# Nanobody replacements against a RelE/ParE family toxin

The target was a type II toxin-antitoxin system RelE/ParE family toxin from Eubacteriales.

Target sequence: MYDISFFKDKNGKSPVLEYINKLEEKSSNDKRARVKLDKINKSFQLLREKGTTIGAPIIRNLEKNIYKIRVLDSRFFFLREGNTFVMISHFIKNTQKTPEKEKNIARKRWREFYDNISDK

Starting nanobody, numbered sequentially along the chain: EVQLVESGGGLVQPGGSLRLSCAASGFTRSVNQWAWFRQAPGKEREGVSGILTFGSIAYYADSVKGRFTISSDNAKNTVYLQMNSLRPEDTAVYYCARVDRLRSLVLDPSTYDYWGKGTLVTVSS

Here is the predicted structure of the unmutated complex.
């Protein structure tokens, strides 16, 4: 079984956790938000159980150790560090291709993650 | 208002096991986070284990990894701590804590809004 952790920025905030919290706030009055929240929850549980062997089309490798998991219209970038998956960013897909902007956010957070580790 | 009630504490010999439970009552949100903290006499309260009910993602202090297991039952609004291979150093009052959102500092007491009154665990011959 794998571990999941969440990227924190220099202010201690996790973009992925903040997204999940906001989605839950909407779910009391929005059925689409409730359904999406439930599916994200189940997808994270499956990721813990199976890891990246889930495979395409649900999980895809972007580059290096950066992966993307899709859940409905939501996409989560995560990195694999040993037995741990670190959730680094999320976006809503509104085109056929992943926007270059979202890939660059993931690359930036990947660098920030490893910069913090190497200082330890 | 959320209220937390711990149970399952007691006296046990070294190498023994205990299972702590903590039940929440009152209004609660579907995405939430639990932790167990402990405080031994003369020491500061320290984080033992935490769980995000979203994804069932568990965290452990190094001192308890491999010996303790946290789990939750969202339908019952209950968190559990299975404590195996208990040592005299595990003697403390154990507190259940909860927050109705996800936060990144899982084993930090300032993360949690709601606290139980504690249950005493004594590990002694």
């Amino acid at each position: 079984m794998y571990d999941i952790s969440f990227f924190k920025d220099k202010n201690g905030k996790s973009p992925v956790l903040e997204y999940i919290n906001k989605l839950e706030e909407k779910s009391s009055n929005d059925k689409r938000a409730r359904v999406k929240l439930d599916k994200i929850n189940k997808s994270f549980q499956l990721l813990r159980e199976k890891g990246t062997t889930i495979g395409a089309p649900i999980i895809r490798n972007l580059e290096k150790n950066i992966y993307k998991i899709r859940v409905l219209d939501s996409r989560f970038f995560f990195l694999r560090e040993g037995n741990t998956f670190v959730m680094i960013s999320h976006f809503i897909k509104n085109t056929q291709k992943t926007p270059e902007k979202e890939k660059n956010i993931a690359r930036k957070r990947w660098r920030e993650f490893y910069d913090n580790i190497s200082d330890k | 208002e959320v209220q937390l009630v711990e149970s399952g504490g007691g006296l046990v010999q070294p190498g023994g096991s205990l299972r702590l439970s903590c039940a929440a009552s009152g209004f609660t949100r579907s995405v939430n986070q639990w932790a167990w903290f402990r405080q031994a006499p003369g020491k500061e309260r320290e984080g033992v284990s935490g769980i995000l009910t979203f994804g069932s993602i568990a965290y452990y202090a190094d001192s308890v990894k491999g010996r303790f297991t946290i789990s939750s039952d969202n339908a019952k609004n209950t968190v559990y701590l299975q404590m195996n291979s208990l040592r005299p150093e595990d003697t403390a009052v154990y507190y259940c804590a909860r927050v109705d959102r996800l936060r990144s500092l899982v084993l930090d007491p300032s993360t949690y809004d709601y606290w139980g009154k504690g249950t005493l665990v004594t590990v002694s011959s």

All structures were predicted, and the binding outcomes were computed from them rather than measured.

## Trial 1: Arg29Lys + Phe54Ser

In the starting nanobody, the first reference, CDR1 Arg29 formed a salt bridge with target Glu24, and CDR2 Phe54 lay against target Ile20, Leu37, Ile40, Asn41 and Phe44. The replacements severely compromised predicted affinity. No reliable pose emerged, plausibly because serine could not cover that largely hydrophobic patch, although neither change was tested alone.

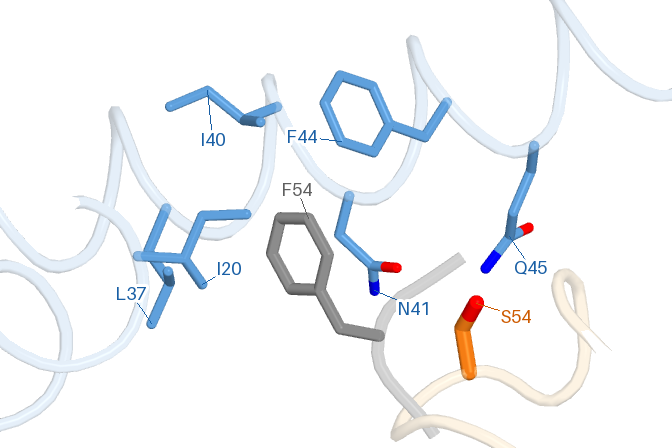
Phe54Ser laid onto the earlier pose near target Ile20, Leu37 and Phe44, with the old side chain gray, the new one orange and target residues blue. These views use one predicted model apiece and draw its polar contacts as dashes; the text follows the consensus of the predictions, so the two can differ.

## Trial 2: Val31Met + Arg101Asn

Val31 in CDR1 touched target Glu24 and Leu37, while CDR3 Arg101 paired with target Glu18 and touched Asn21. Predicted affinity: worsened. The nanobody adopted another pose, with Met31 against target Phe6, Leu17, Ile20 and Phe44, and Asn101 against target Ser5. Losing the salt bridge may have permitted the shift.

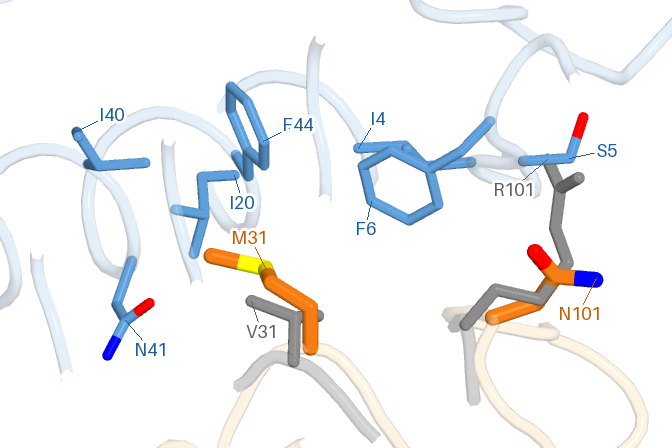
Val31Met + Arg101Asn near target Ser5, Phe6 and Phe44, with the old binder laid onto the new pose.

## Trial 3: Arg29Leu + Gly55Pro

Arg29 paired with target Glu24, and the backbone of CDR2 Gly55 hydrogen-bonded to target Asn41 and Arg48. In this mutant, modelled binding was greatly diminished. The nanobody could not be placed with confidence. Proline restricts the backbone and lacks an amide hydrogen, so it may have disrupted those bonds, though the lost charge could also have mattered.

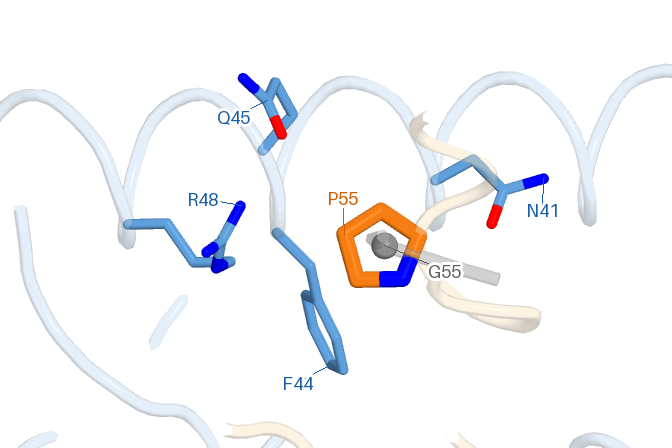
Gly55Pro beside target Asn41, Phe44 and Arg48.

## Trial 4: Ser56Gly

Ser56 in CDR2 hydrogen-bonded through its backbone to target Arg48. Computed effect: favorable for binding. Gly56 kept the same bond, so contacts did not explain the gain; perhaps glycine suited the loop's geometry better. This design became the reference.

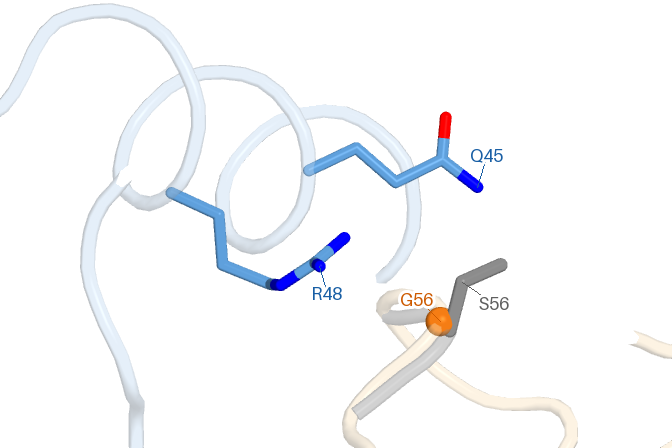
Ser56Gly beside target Gln45 and Arg48.

## Trial 5: Phe54Ile

Phe54 rested on target Ile20, Leu37, Ile40, Asn41 and Phe44. The replacement boosted predicted affinity and was carried forward. Ile54 touched only target Ile20, Ile40 and Asn41, suggesting that a compact, branched hydrophobe fitted this helical surface better than a ring with wider reach.

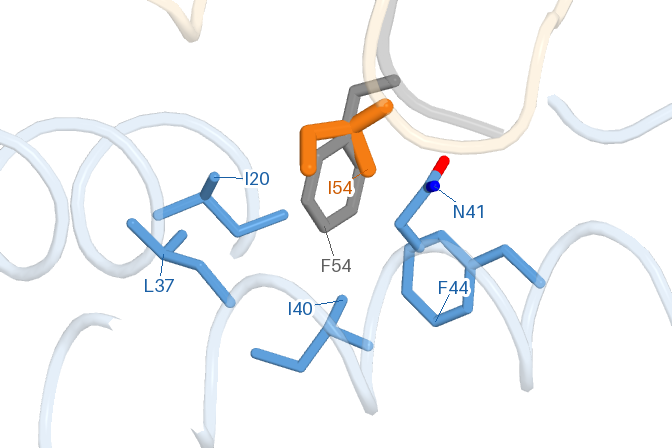
Phe54Ile among target Ile20, Leu37, Ile40, Asn41 and Phe44.

## Trial 6: Arg29Ile + Ser104Thr + Leu105Ala

Arg29 now only grazed target Glu24 and Glu25, while CDR3 Ser104 and Leu105 leaned on target Lys8. Expected affinity: roughly maintained, leaving the reference unchanged. Ile29 met target Glu24, Thr104 kept target Lys8 and bonded to the Gly12 backbone, and Ala105 had no lasting contact. Small gains and losses may have cancelled.

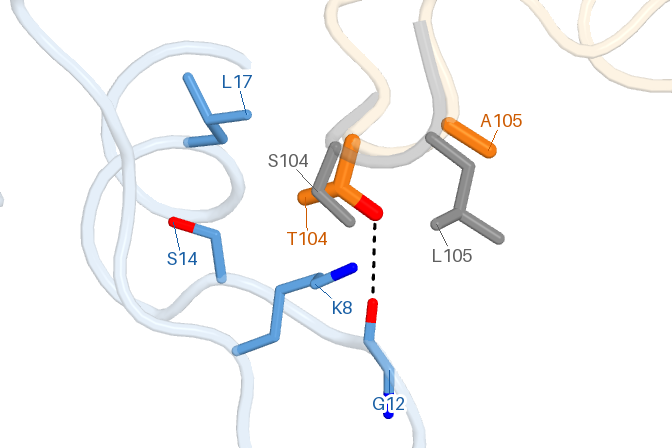
Ser104Thr + Leu105Ala near target Lys8 and Gly12.

## Trial 7: Ser30Arg + Val31Trp

CDR1 Ser30 hydrogen-bonded to target Glu24 through both backbone and side chain, and Val31 touched target Glu24 and Leu37. Modelled binding was enhanced, and this mutant became the reference. Arg30 kept the backbone bond and added a salt bridge to target Asp38, while Trp31 extended the old packing to target Asn41. The charge pair, the broader ring or both could have helped.

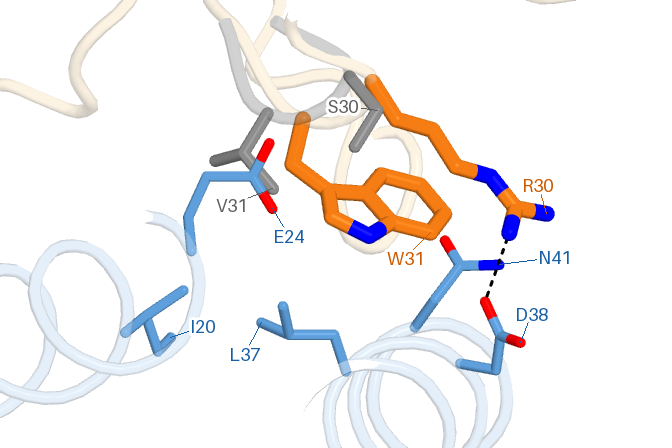
Ser30Arg + Val31Trp near target Glu24, Leu37, Asp38 and Asn41.

## Trial 8: Arg29Tyr + Trp31His + Thr53Leu

Arg29 paired with target Glu24, Trp31 covered target Glu24, Leu37 and Asn41, and CDR2 Thr53 brushed that same Asn41. Predicted effect: strongly unfavorable for binding. In a different pose, Tyr29 lay along target Ser14, Leu17 and Glu18, His31 bonded to target Asn21 and Glu24, and Leu53 made only glancing contacts. The new interactions apparently could not substitute for the original CDR1 arrangement.

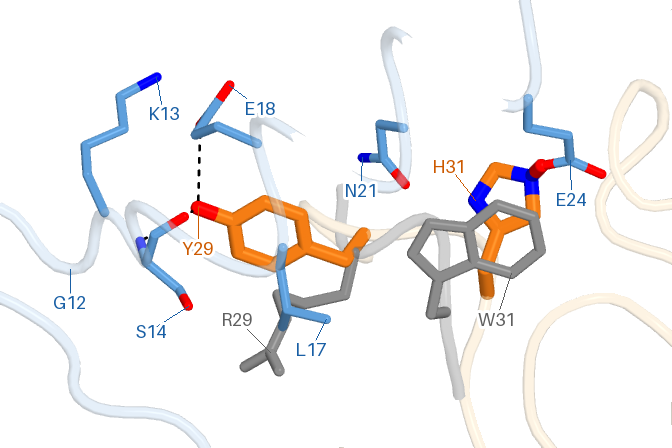
Arg29Tyr + Trp31His near target Ser14, Glu18, Asn21 and Glu24, with the old binder laid onto the new pose.

## Trial 9: Val106Pro

Val106 in CDR3 had no persistent contact with the target. The replacement left predicted affinity about the same and was not kept. Pro106 made no lasting contact either, which probably explained the tolerance.

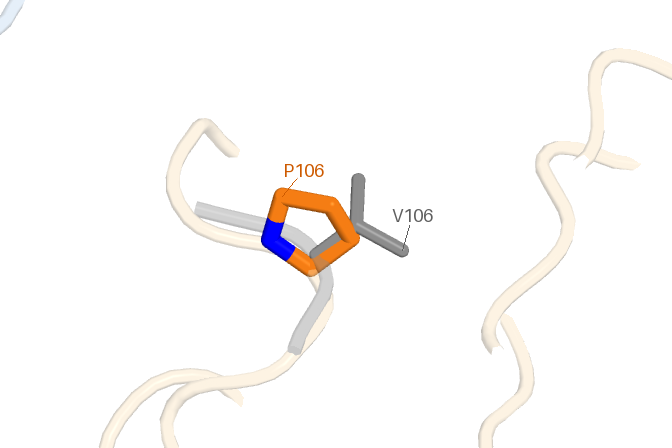
Val106Pro, with no target residue close enough to draw.

## Trial 10: Arg30Ser + Ile54Phe

Arg30 engaged target Glu24 and Asp38, and Ile54 sat against target Ile40 and Asn41. Computed affinity: much worse. Ser30 lacked the salt bridge and scarcely reached target Glu24. Phe54 regained its broad contacts and binder Leu105 met target Lys8, but binder Leu102 lost target Ile20. The ring probably contributed, given trial 5, and the missing charge may have added to the cost.

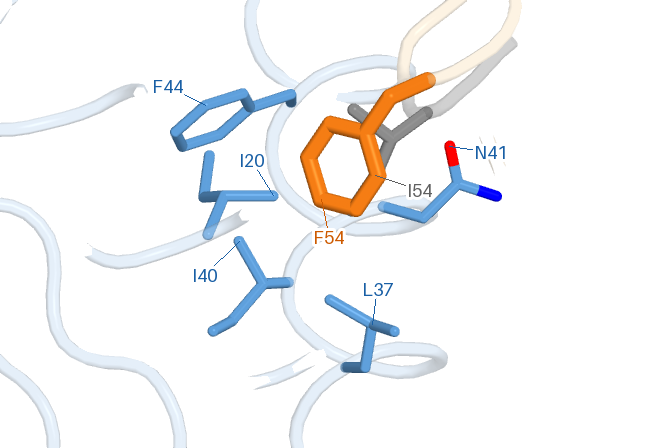
Ile54Phe among target Ile20, Leu37, Ile40 and Phe44.

## Trial 11: Ser104Gln

Ser104 touched target Lys8. In this mutant, predicted binding was essentially preserved, and the reference stood. Gln104 bonded to the backbone of target Phe6 and Phe7 and rested against Lys8 and Ser14. The cost of ordering and desolvating a flexible polar side chain may have offset those bonds.

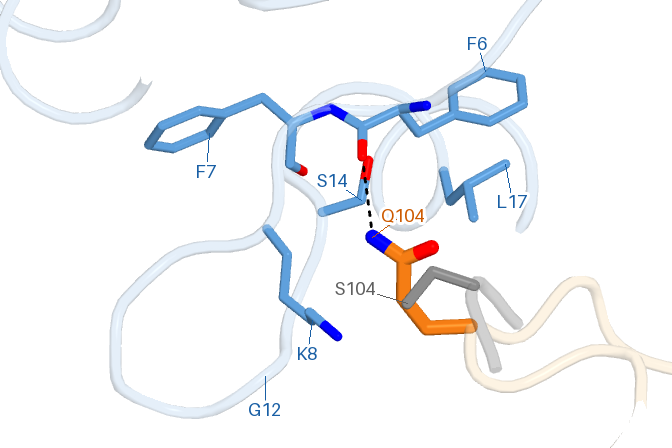
Ser104Gln near target Phe6, Phe7, Lys8 and Ser14.

## Trial 12: Leu105Gly

Leu105 only skimmed target Lys8. Modelled effect: neutral for binding, so the reference was retained. Gly105 had no stable contact, suggesting that the leucine had contributed little.

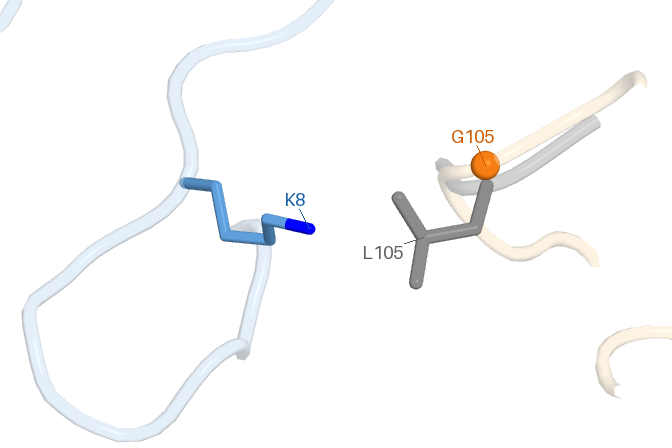
Leu105Gly beside target Lys8.

## Trial 13: Ser104Val + Val106Pro

Ser104 leaned on target Lys8, and Val106 had no regular partner. The replacements largely spared predicted affinity, and the reference did not change. Val104 touched target Lys8 and Ser14, and binder Leu52 reached target Leu17, but this extra packing seemed to add little.

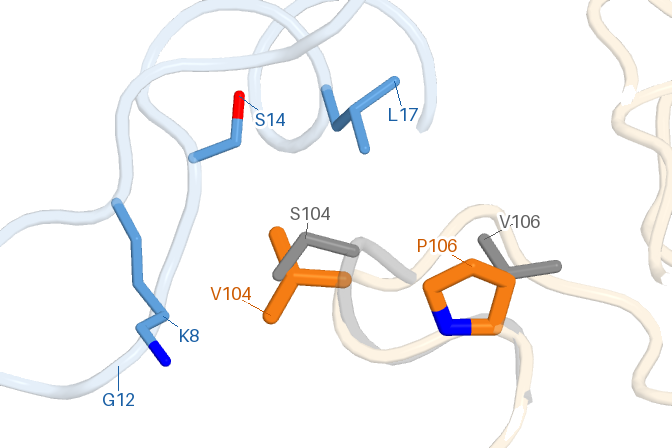
Ser104Val + Val106Pro with target Lys8, Ser14 and Leu17.

## Trial 14: Thr53His

Thr53 made only slight contact with target Asn41. Expected affinity: sharply worsened. His53 remained just as peripheral, and binder Leu105 gained packing with target Lys8. However, binder Arg30, Arg101 and Leu102 lost their links to target Glu24, Glu25 and Ile20, respectively. Threonine may therefore have supported the arrangement of the loops in a way the bulkier ring could not.

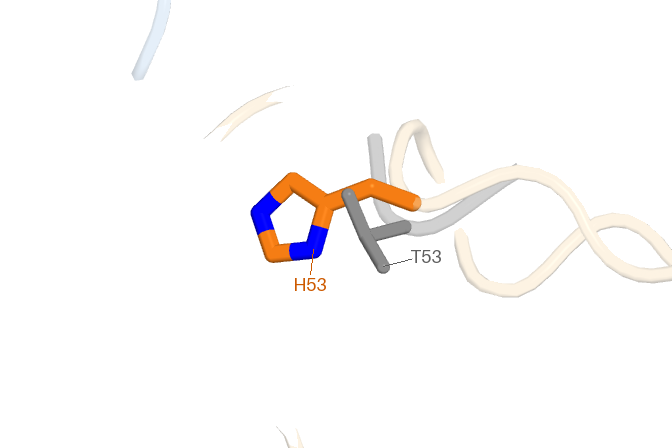
Thr53His, with no target residue near enough to show.

## Trial 15: Gly56Asp

The Gly56 backbone bonded to target Arg48. Computed binding was approximately preserved in the mutant, and glycine stayed. Asp56 retained that bond and added one to target Gln45. Aspartate, like glycine, often suits tight turns, consistent with a backbone preference here.

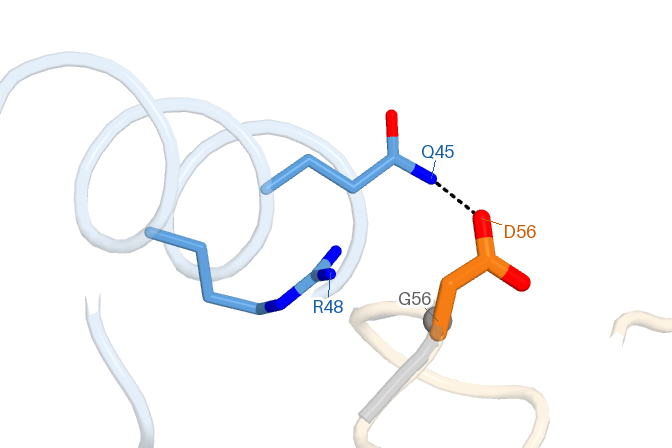
Gly56Asp beside target Gln45 and Arg48.

## Trial 16: Trp31Tyr + Arg101Thr + Leu102Tyr

Trp31 covered target Glu24, Leu37 and Asn41, and Arg101 formed salt bridges with target Glu18 and Glu25. CDR3 Leu102 lay on target Leu17 and Ile20, its backbone bonded to Asn21. Predicted effect: unfavorable for binding. Both tyrosines kept the earlier contacts, Tyr31 bonded to target Asp38, and Thr101 bonded to target Asn21. The lost Arg101 salt bridges were a likely cost, though binder Arg30 also lost its bond to target Glu24.

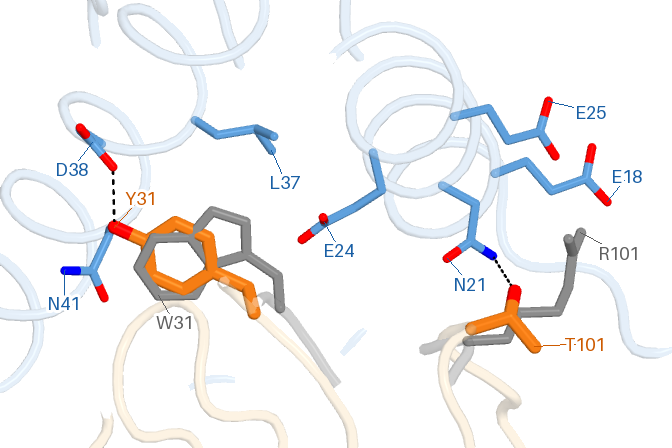
Trp31Tyr + Arg101Thr near target Glu18, Asn21, Glu25 and Asp38.

## Trial 17: Gly55Arg + Leu102Gln

The Gly55 backbone engaged target Asn41 and Arg48, and Leu102 contacted target Leu17, Ile20 and Asn21. The mutant's modelled binding was drastically diminished. No dependable pose was found. Arginine may have crowded a close backbone approach, while glutamine would have brought a polar group onto a hydrophobic surface.

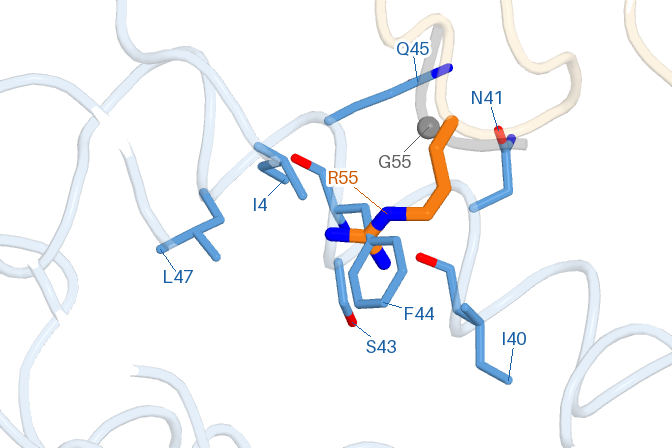
Gly55Arg laid onto the earlier pose near target Asn41, Phe44 and Gln45.

## Trial 18: Leu52Ile + Ser104Val + Leu105Gly

CDR2 Leu52 touched target Phe6, and Ser104 rested on target Lys8, which Leu105 only grazed. The replacements boosted predicted affinity and entered the reference. Ile52 spanned target Phe6 and Leu17, Val104 met target Lys8 and Ser14, and Gly105 had no lasting partner. Binder Ile54 also picked up target Ile20 and Leu37. Because the other changes had appeared in neutral variants, better packing through Ile52 was a plausible cause, but it was never tested alone.

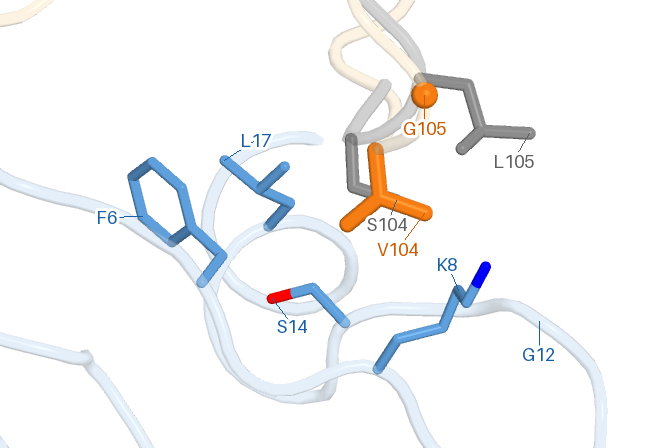
Ser104Val + Leu105Gly near target Phe6, Lys8, Ser14 and Leu17.

## The final design and what the predictions favored

The best design came from trial 18, with far better predicted binding than the start. It carried Ser30Arg + Val31Trp + Leu52Ile + Phe54Ile + Ser56Gly + Ser104Val + Leu105Gly, and its interface was confidently modelled.

Final sequence: EVQLVESGGGLVQPGGSLRLSCAASGFTRRWNQWAWFRQAPGKEREGVSGIITIGGIAYYADSVKGRFTISSDNAKNTVYLQMNSLRPEDTAVYYCARVDRLRVGVLDPSTYDYWGKGTLVTVSS

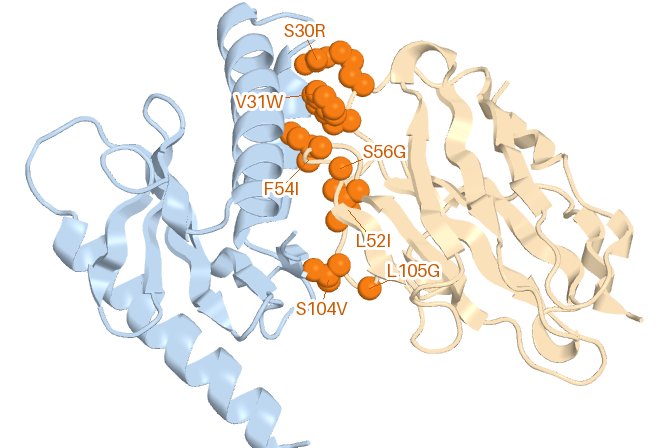
The final complex, with the target pale blue, the binder pale orange and side chains that differ from the start as orange spheres.

The predictions favored an aliphatic center: binder Ile54 against target Ile20, Leu37 and Ile40, and binder Ile52, Ile57 and Leu102 across target Ile4, Phe6, Leu17 and Ile20. Around it, they favored a broad ring at binder position 31 together with positive charge facing the target's acids, Arg30 toward Asp38 (despite nearby target Arg34) and Arg101 toward Glu18 and Glu25. Binder Gly55 and Gly56 supplied backbone bonds around target Asn41 and Arg48, with aspartate also tolerated at 56. Binder positions 104 to 106 were permissive.

The predictions argued against phenylalanine at binder position 54 and histidine at 53. With less certainty, because the changes came in combinations, they also disfavored replacing Gly55, removing the Arg101 charge, or putting polar side chains at 54 or 102.